Engineer: This site on TetD, from Escherichia coli transposon Tn10, mixes hydrophobic helix surfaces with arginines, lysines and exposed loop backbone. How does a nanobody cover the greasy parts while accommodating the polar groups beside them?

The target sequence is: MYIEQHSRYQNKANNIQLEYDDRQFHTTVIKDVLLWIEHNLDQSLLLDDVANKAGYTKWYFQRLFKKVTGVTLASYIRARRLTKAAVELRLTKKTILEIALKYQFDSQQSFTRRFKYIFKVTPSYYRRNKLWELEAMH

The starting nanobody is: EVQLVESGGGVVQPGRSLRLSCAASGFTIELAYMHWVRQAPGKGLEWIGNIAIDGSTNYNPSLKSLVTISRDDSTNTLYLQMNSLRAEDTAIYYCARSFDGSGYDIRFFDSWGKGTLVTVSS

Structure prediction before any mutation:
């Protein structure tokens, strides 16, 4: 009773645990990559460099990243850079040009176009108007 | 395709509890900050709280004692438990995703559900 029946239960549980562990491994790797990206948003972030940091080929990494995040790496980095820029607009007195160049935009004009496309307001307007932060904080 | 679908809303009497669900698809919920936001009739959006990637929770201080946010990674589902409901809790409740752990600014939320209506009425 105990040895053979116990082995069958343990084999099934081990297979489920191994499958769960594989999924958690990929999730953990992507989580570490997201943290690394977050600390490097003011640096060049090429696909080759990010994939190599994760220990994957470019093609496999692109597929894995999109599968678990739902977005491409490029879209993720761009969105994170714009979000960090938006935070700095509100928390610092840096010029819009300084912020744009910090986050790897070629010019203030390029930054303003992309910012407005995503946030529906200009960076200058965003800096002055805190309506959403007041509502979210309350 | 990333999708968030809220459920569990409806009409509930004051003093009761209610649990809302948000089913996520197209991404792994554990890899994002997941938020609950509500909008009462005639009011702006109010952030309720989030659950971070590491599982920690942050709440709007005015609501902290009344709500609990949790998630089930195996079913890819976010939850909002609300207790001691009051008429002012009548609102459309939304779940949303972000990758920014520092912001309450909902303009940073890249995906939103369509919302579920909660009406607290005797």
């Amino acid at each position: 009773m105990y040895i053979e029946q116990h082995s069958r239960y343990q084999n099934k549980a081990n297979n489920i645990q191994l499958e769960y562990d594989d999924r958690q491994f990929h999730t953990t790797v992507i989580k570490d990559v997201l943290l690394w990206i977050e600390h490097n948003l003011d640096q060049s972030l090429l696909l080759d460099d990010v994939a190599n940091k994760a220990g994957y080929t470019k093609w496999y990494f692109q597929r894995l990243f999109k599968k678990v995040t739902g977005v491409t790496l490029a879209s993720y980095i761009r969105a994170r850079r714009l979000t960090k820029a938006a935070v700095e607009l509100r928390l610092t007195k840096k010029t819009i040009l300084e912020i744009a160049l910090k986050y790897q935009f070629d010019s203030q004009q390029s930054f303003t176009r992309r910012f407005k496309y995503i946030f529906k307001v200009t960076p200058s307007y965003y800096r002055r108007n805190k309506l959403w932060e007041l509502e979210a904080m309350h | 395709e990333v999708q968030l679908v809220e459920s569990g809303g409806g009409v509930v009497q004051p003093g009761r509890s209610l649990r809302l669900s948000c089913a996520a698809s197209g991404f792994t919920i554990e890899l994002a900050y997941m938020h609950w936001v509500r909008q009462a009739p005639g009011k702006g959006l109010e952030w309720i709280g989030n659950i971070a990637i590491d599982g920690s929770t942050n709440y709007n201080p005015s609501l902290k004692s009344l709500v609990t946010i949790s998630r089930d990674d195996s079913t890819n589902t976010l939850y909002l438990q609300m207790n001691s409901l009051r008429a002012e809790d009548t609102a459309i409740y939304y779940c949303a995703r972000s990758f920014d752990g520092s912001g309450y600014d909902i303009r940073f939320f890249d995906s939103w559900g369509k919302g579920t209506l909660v009406t607290v009425s005797s």

Analyst: Every structure and outcome here comes from prediction rather than measurement. Numbering runs sequentially along each chain, without an antibody scheme, and mutations are always in the binder.

Engineer: D100 in CDR3 forms a salt bridge with target R80 and rests against T83. Would you expect D100→W to loosen the binder's hold?

Analyst: No, the predicted hold is about the same, so the starting design remains the current lead. The variant cannot be placed reliably on the target, which leaves the tolerance for losing that charge unexplained.

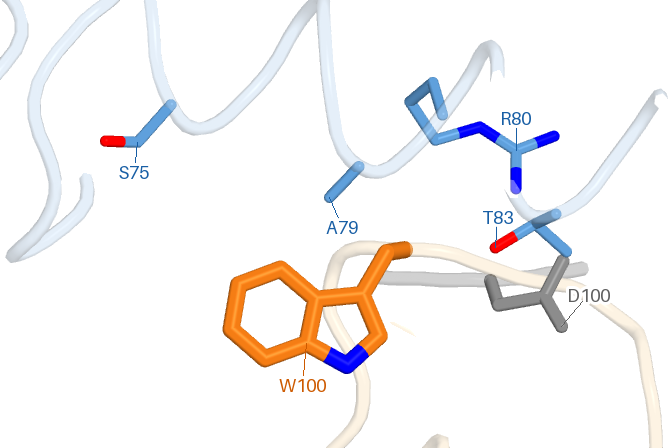
D100→W near target A79, R80 and T83, with the old binder laid onto the new pose, the old side chain gray, the new one orange and target residues blue. The close-ups each come from a single predicted structure, whose polar contacts are dashed; only those that persist from model to model count as bonds in the text.

Engineer: R107 in CDR3 touches target F119 and lies close to target R90. Can you tell me whether R107→S damages the interface?

Analyst: It likely benefits binding, by a large predicted margin, and this variant becomes the current lead. Serine keeps the F119 contact, while binder W47 gains target L134 and M137, and binder I106 gains L134. A small neutral residue probably relieves repulsion between the two arginines and lets the neighboring surfaces settle together.

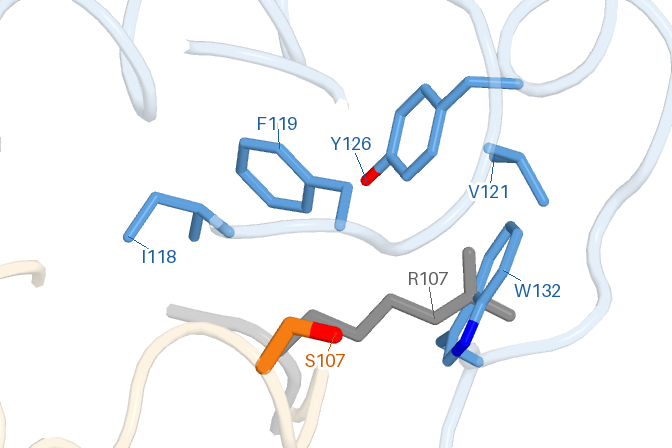
R107→S beside target F119, Y126 and W132.

Engineer: F27 in CDR1 leans on target T69. In what direction, if any, would F27→Y move binding?

Analyst: Downward, in the prediction. Tyrosine still meets T69, and hydrogen bonds appear elsewhere, but binder L31 loses target I30 and binder W47 loses L134 and M137. Binder D105 also approaches the similarly charged target E133. Accommodating the extra hydroxyl may disturb the wider fit.

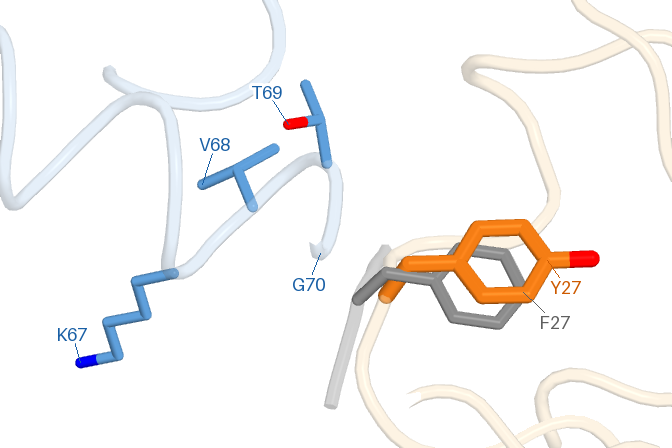
F27→Y beside target V68, T69 and G70.

Engineer: L31 in CDR1 nestles among target T27, I30, K31, L34 and V68, while F99 in CDR3 meets target Y76. Does L31→A/F99→W leave binding unchanged?

Analyst: No, predicted binding goes down. The binder adopts a different pose, with A31 making a backbone hydrogen bond to target K31 and W99 reaching L34, V68, T69 and Y76. Tryptophan may be an incomplete substitute for the lost leucine packing, but the two effects cannot be separated here.

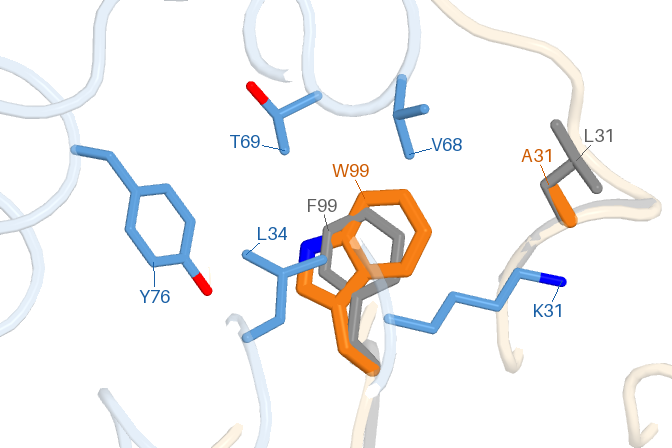
L31→A/F99→W among target K31, L34, V68 and Y76, with the old binder laid onto the new pose.

Engineer: E30 in CDR1 lies against target T27 and K31, forming a salt bridge with the lysine. Sort E30→W into stronger binder, weaker binder or no change.

Analyst: Weaker binder, as modelled. Tryptophan touches both residues but cannot pair with the charge, and binder L31 slips off target I30. An acid seems to suit this basic edge better than a large ring does.

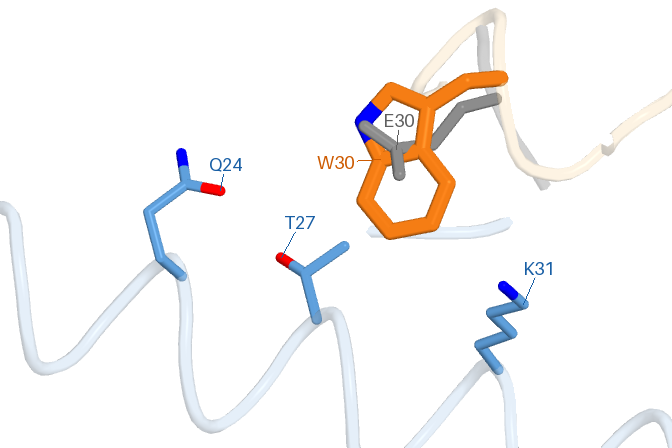
E30→W near target Q24, T27 and K31.

Engineer: I106 in CDR3 contacts target L134. Would you expect I106→M to loosen the hold?

Analyst: No, the computed hold barely changes, and the current lead keeps isoleucine. Methionine retains L134 and adds a backbone hydrogen bond to target H138. Framework L45 gains target E135 while CDR1 loses some packing, so gains and losses may cancel.

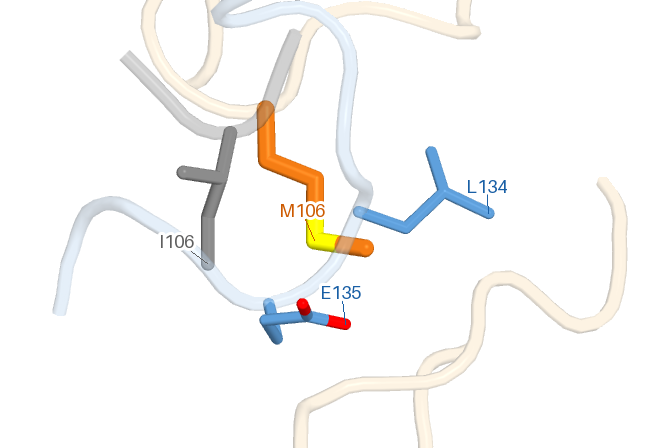
I106→M beside target L134 and E135.

Engineer: F108 in CDR3 sits against target T83, A86 and F119. Can you tell me whether F108→I harms the interface?

Analyst: Predicted binding probably suffers, though the call is uncertain. Of those partners, isoleucine keeps only F119. The shorter, branched side chain apparently cannot span the surface that the ring covers.

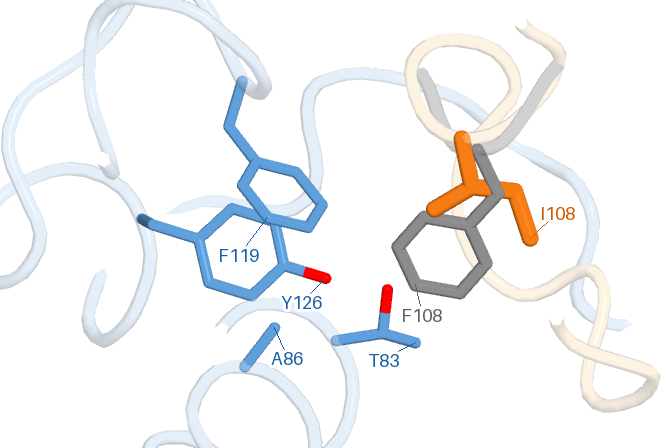
F108→I among target T83, A86, F119 and Y126.

Engineer: Its neighbor F109 touches target L134. Which way, if any, would F109→A move binding?

Analyst: Sharply downward, by prediction. Alanine has no consistent contact with the target, and the pose shifts: binder V2 leaves target G70, and binder W47 trades L134 and M137 for W132. The phenylalanine may help seat the target's C-terminal loop against the framework.

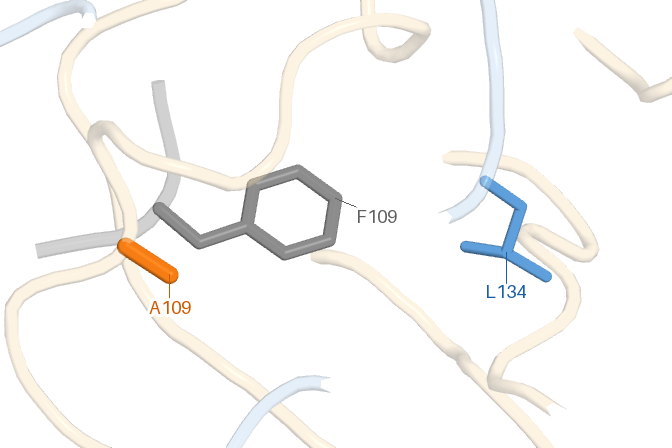
F109→A beside target L134.

Engineer: Y104 in CDR3 shares a backbone hydrogen bond with target L134 and rests on M137. Does Y104→W leave binding unchanged?

Analyst: Yes, expected binding is essentially unchanged, and tyrosine stays. Tryptophan lies against target E133 and L134 without that bond. Binder L45 picks up target A136 and M137 as binder W47 loses L134 and M137, which suggests that this loop has alternative arrangements of similar quality.

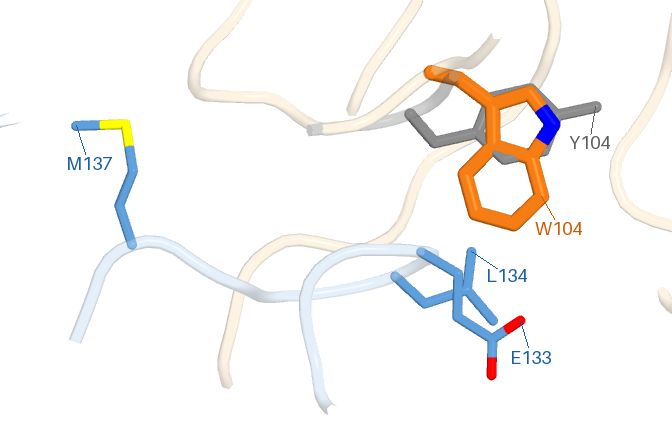
Y104→W near target E133, L134 and M137.

Engineer: In the current lead, I106 meets target L134 and S107 meets target F119. Where does I106→L/S107→R belong: stronger, weaker or no change?

Analyst: Much weaker, in the prediction. L106 moves to target A136 and M137, and R107 contacts F119 and W132. New backbone bonds from the framework to the target's tail do not compensate. Restoring arginine near a basic patch is the likely cost, given the earlier result for R107→S alone, although leucine may contribute.

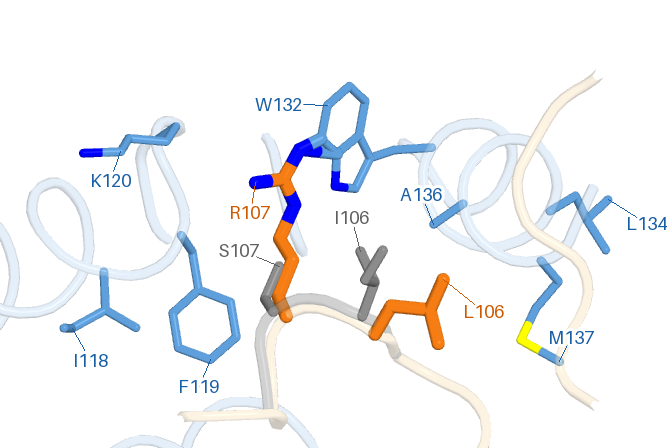
I106→L/S107→R among target F119, W132, L134, A136 and M137.

Engineer: Return to binder Y104, with its backbone bond to target L134 and its contact with M137. Would Y104→S loosen the hold?

Analyst: Yes, the modelled hold loosens. Serine preserves the bond and touches target A136, but binder D100 loses packing against R80 and T83, and binder D105 against W132. Since tryptophan is tolerated without the bond, a large ring may matter more, perhaps by supporting the rest of CDR3.

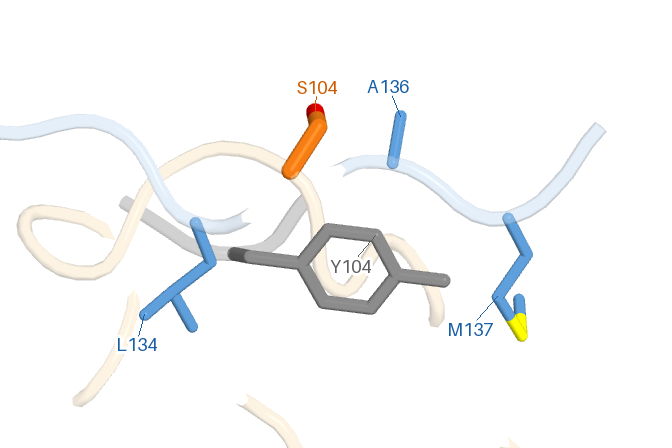
Y104→S near target L134, A136 and M137.

Engineer: Take Y104 on the target's tail together with F108, which covers target T83, A86 and F119. Can you say whether Y104→W/F108→L damages the interface?

Analyst: Yes, binding is predicted to suffer badly, and no dependable pose emerges. Y104→W alone is about neutral, so suspicion falls on F108→L or on the combination.

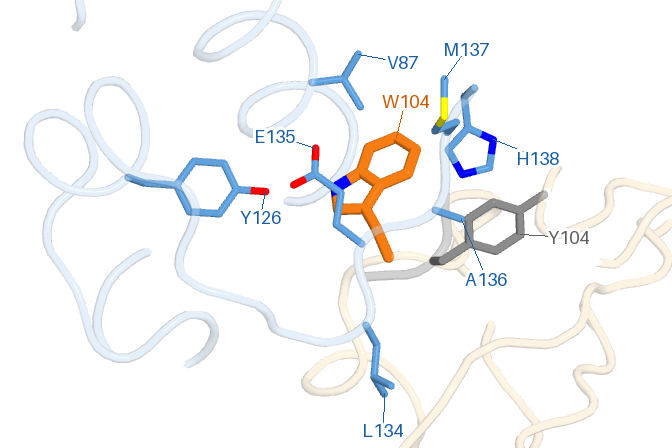
The Y104→W mutation near target V87, Y126, L134 and M137.

Engineer: Binder F99 contacts target Y76, and binder S107 contacts target F119. In what direction, if any, would F99→A/S107→V take binding?

Analyst: Far downward, as computed, with no trustworthy structure to inspect. Alanine removes an aromatic surface, and valine puts a branched hydrophobic group in place of a small polar one. Either or both could be responsible.

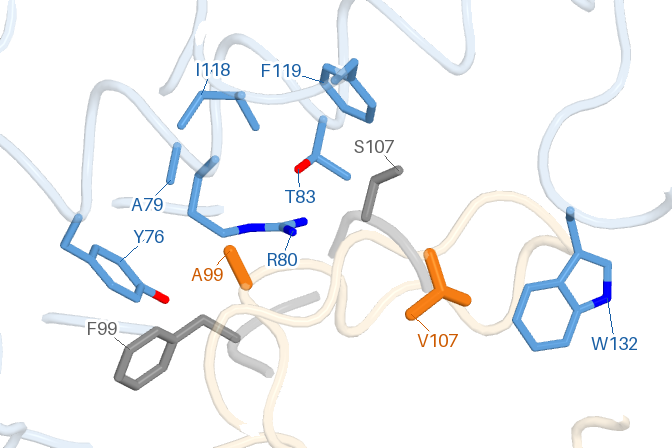
F99→A/S107→V near target Y76, R80, F119 and W132.

Engineer: Now take F108→L by itself, replacing the ring against target T83, A86 and F119. Does it leave binding unchanged?

Analyst: No, predicted binding falls steeply, and the binder's placement is uncertain. This mutation is therefore enough to account for the drop with Y104→W/F108→L. Together with the isoleucine variant, it suggests that this surface needs phenylalanine's flat shape and reach as well as its hydrophobicity.

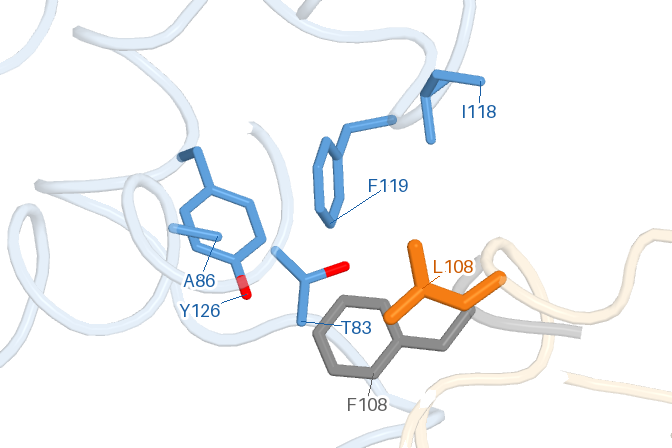
F108→L among target T83, A86, F119 and Y126.

Engineer: Binder D100 pairs with target R80 and touches T83, while binder Y104 engages L134 and M137. Sort D100→T/Y104→L into stronger, weaker or no change.

Analyst: A far weaker binder is predicted, with no reliable pose to explain it. Both positions tolerate tryptophan separately, so the missing salt bridge is an insufficient explanation. Losing the ring at 104 would fit the serine result, but neither mutation is isolated.

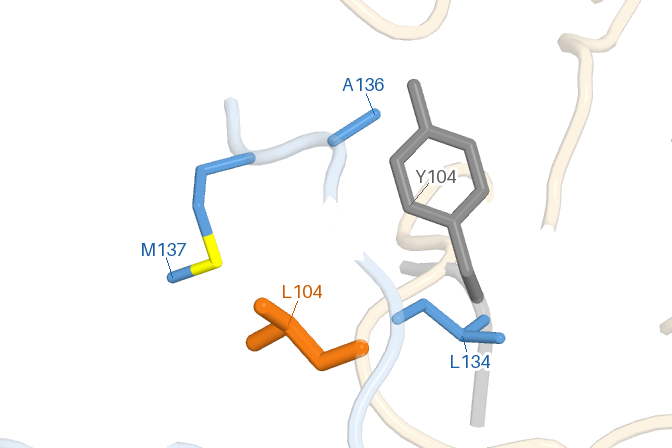
The Y104→L mutation near target L134, A136 and M137.

Engineer: In CDR3, F99 rests on target Y76 and S102 only grazes target V87. Would you expect F99→W/S102→L to loosen the hold?

Analyst: No, it tightens the predicted hold, and both mutations join R107→S in the current lead. W99 keeps Y76 and adds target T69, while L102 still just brushes V87. Binder D100, D105 and I106 each lose some packing. The broader indole is a plausible source of the gain, though leucine could influence the loop's shape, so the credit belongs to the pair. The contrast with L31→A/F99→W hints that losing L31 is the problem in that variant.

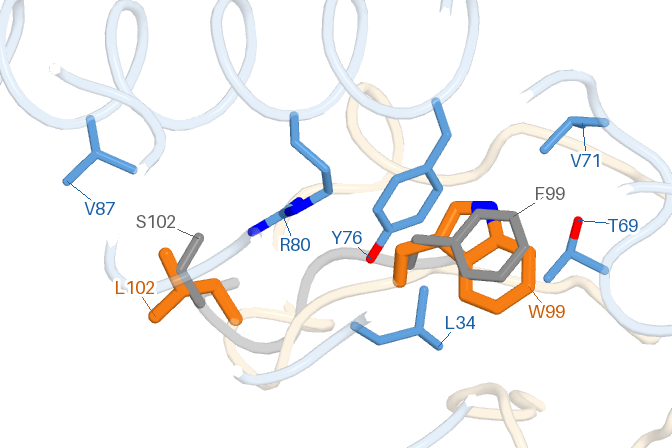
F99→W/S102→L among target L34, T69, Y76, R80 and V87.

Engineer: R97, at the base of CDR3, donates a hydrogen bond to the backbone of target T69. Can you tell me whether R97→L damages the interface?

Analyst: Yes, expected binding suffers severely, and no convincing bound arrangement appears. Leucine's side chain cannot make that bond, which may anchor the target's loop. The arginine might also support CDR3 itself.

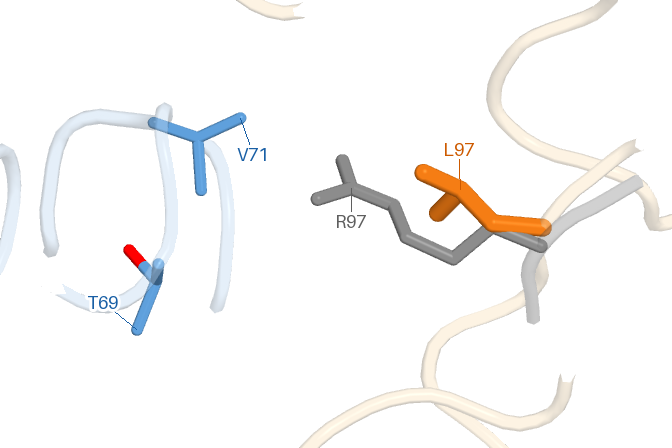
R97→L beside target T69 and V71.

Engineer: Binder F27 still lies against target T69. Which way, if any, would F27→H move binding?

Analyst: Downward, according to the prediction. Histidine keeps T69 and the framework gains contacts with target E135, but binder E30 loses T27, L31 loses V68, and D105 loses a salt bridge to target R90. Like tyrosine, histidine is more polar than phenylalanine, and it may seat CDR1 less well. The direct contact alone explains neither result.

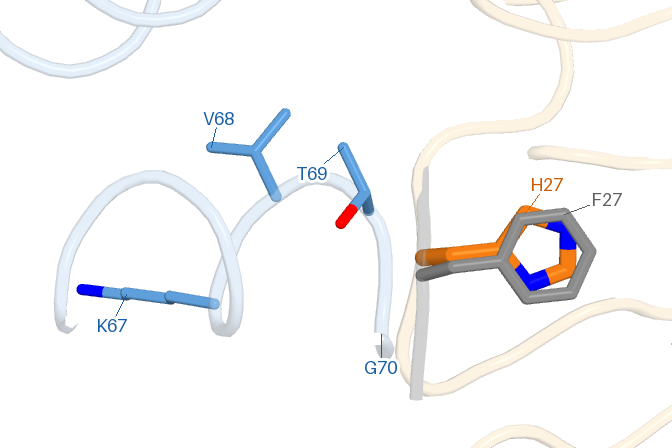
F27→H beside target V68, T69 and G70.

Engineer: T28 in CDR1 makes a backbone-to-backbone hydrogen bond with target V68. Does T28→F leave binding unchanged?

Analyst: No, predicted binding goes up, making this the current lead. Phenylalanine preserves the bond and adds packing against target R23, T27 and V68, while framework N76 gains a hydrogen bond to R23. Covering more of this helical surface seems to outweigh the loss of binder D105's salt bridge to R90 and the approach of binder E46 to target E135.

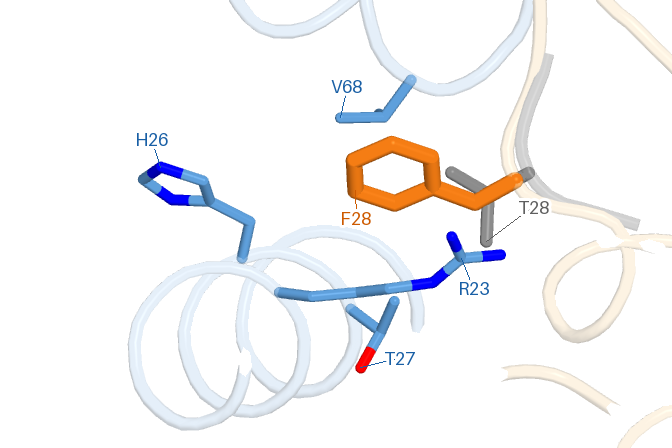
T28→F among target R23, H26, T27 and V68.

Engineer: Which design comes out best overall?

Analyst: The one carrying T28→F/F99→W/S102→L/R107→S, which is predicted to bind far better than the start and has a confidently modelled interface.

Its sequence is: EVQLVESGGGVVQPGRSLRLSCAASGFFIELAYMHWVRQAPGKGLEWIGNIAIDGSTNYNPSLKSLVTISRDDSTNTLYLQMNSLRAEDTAIYYCARSWDGLGYDISFFDSWGKGTLVTVSS

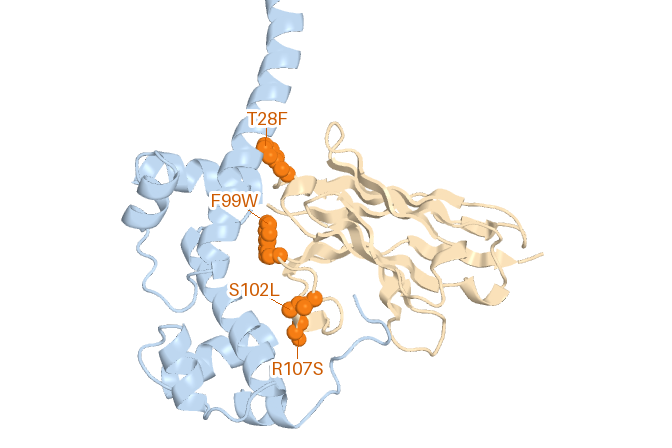
The whole final complex, with the target pale blue, the binder pale orange and the side chains that differ from the start as orange spheres.

Engineer: What does this target want from a binder?

Analyst: In CDR1, the predictions favor hydrophobic coverage: F27 against target T69, F28 across R23, T27 and V68, and L31 among T27, I30, K31 and V68. Beside them they favor an acid at binder position 30, which pairs with target R23 in the final design.

In CDR3, they favor R97 bonding to the backbone of target T69, and a set of aromatic side chains. Binder W99, introduced together with L102, spans target L34, T69, Y76 and R80. Binder F108 covers target T83, A86, V87 and F119, while F109 joins framework L45 and W47 around target L134. Position 107 does much better with small, neutral serine than with arginine. There is some latitude elsewhere in the binder: 104 accepts tyrosine or tryptophan, 106 accepts isoleucine or methionine, and D100's salt bridge appears replaceable, though that evidence lacks a reliable pose.

The predictions argue against a positive charge close to target R90, more polar rings at binder position 27, removing the polar side chain at 97, and trading the rings at 104, 108 or 109 for smaller groups. New contacts with the target's tail are a poor guide by themselves, since they also appear in variants predicted to bind more weakly.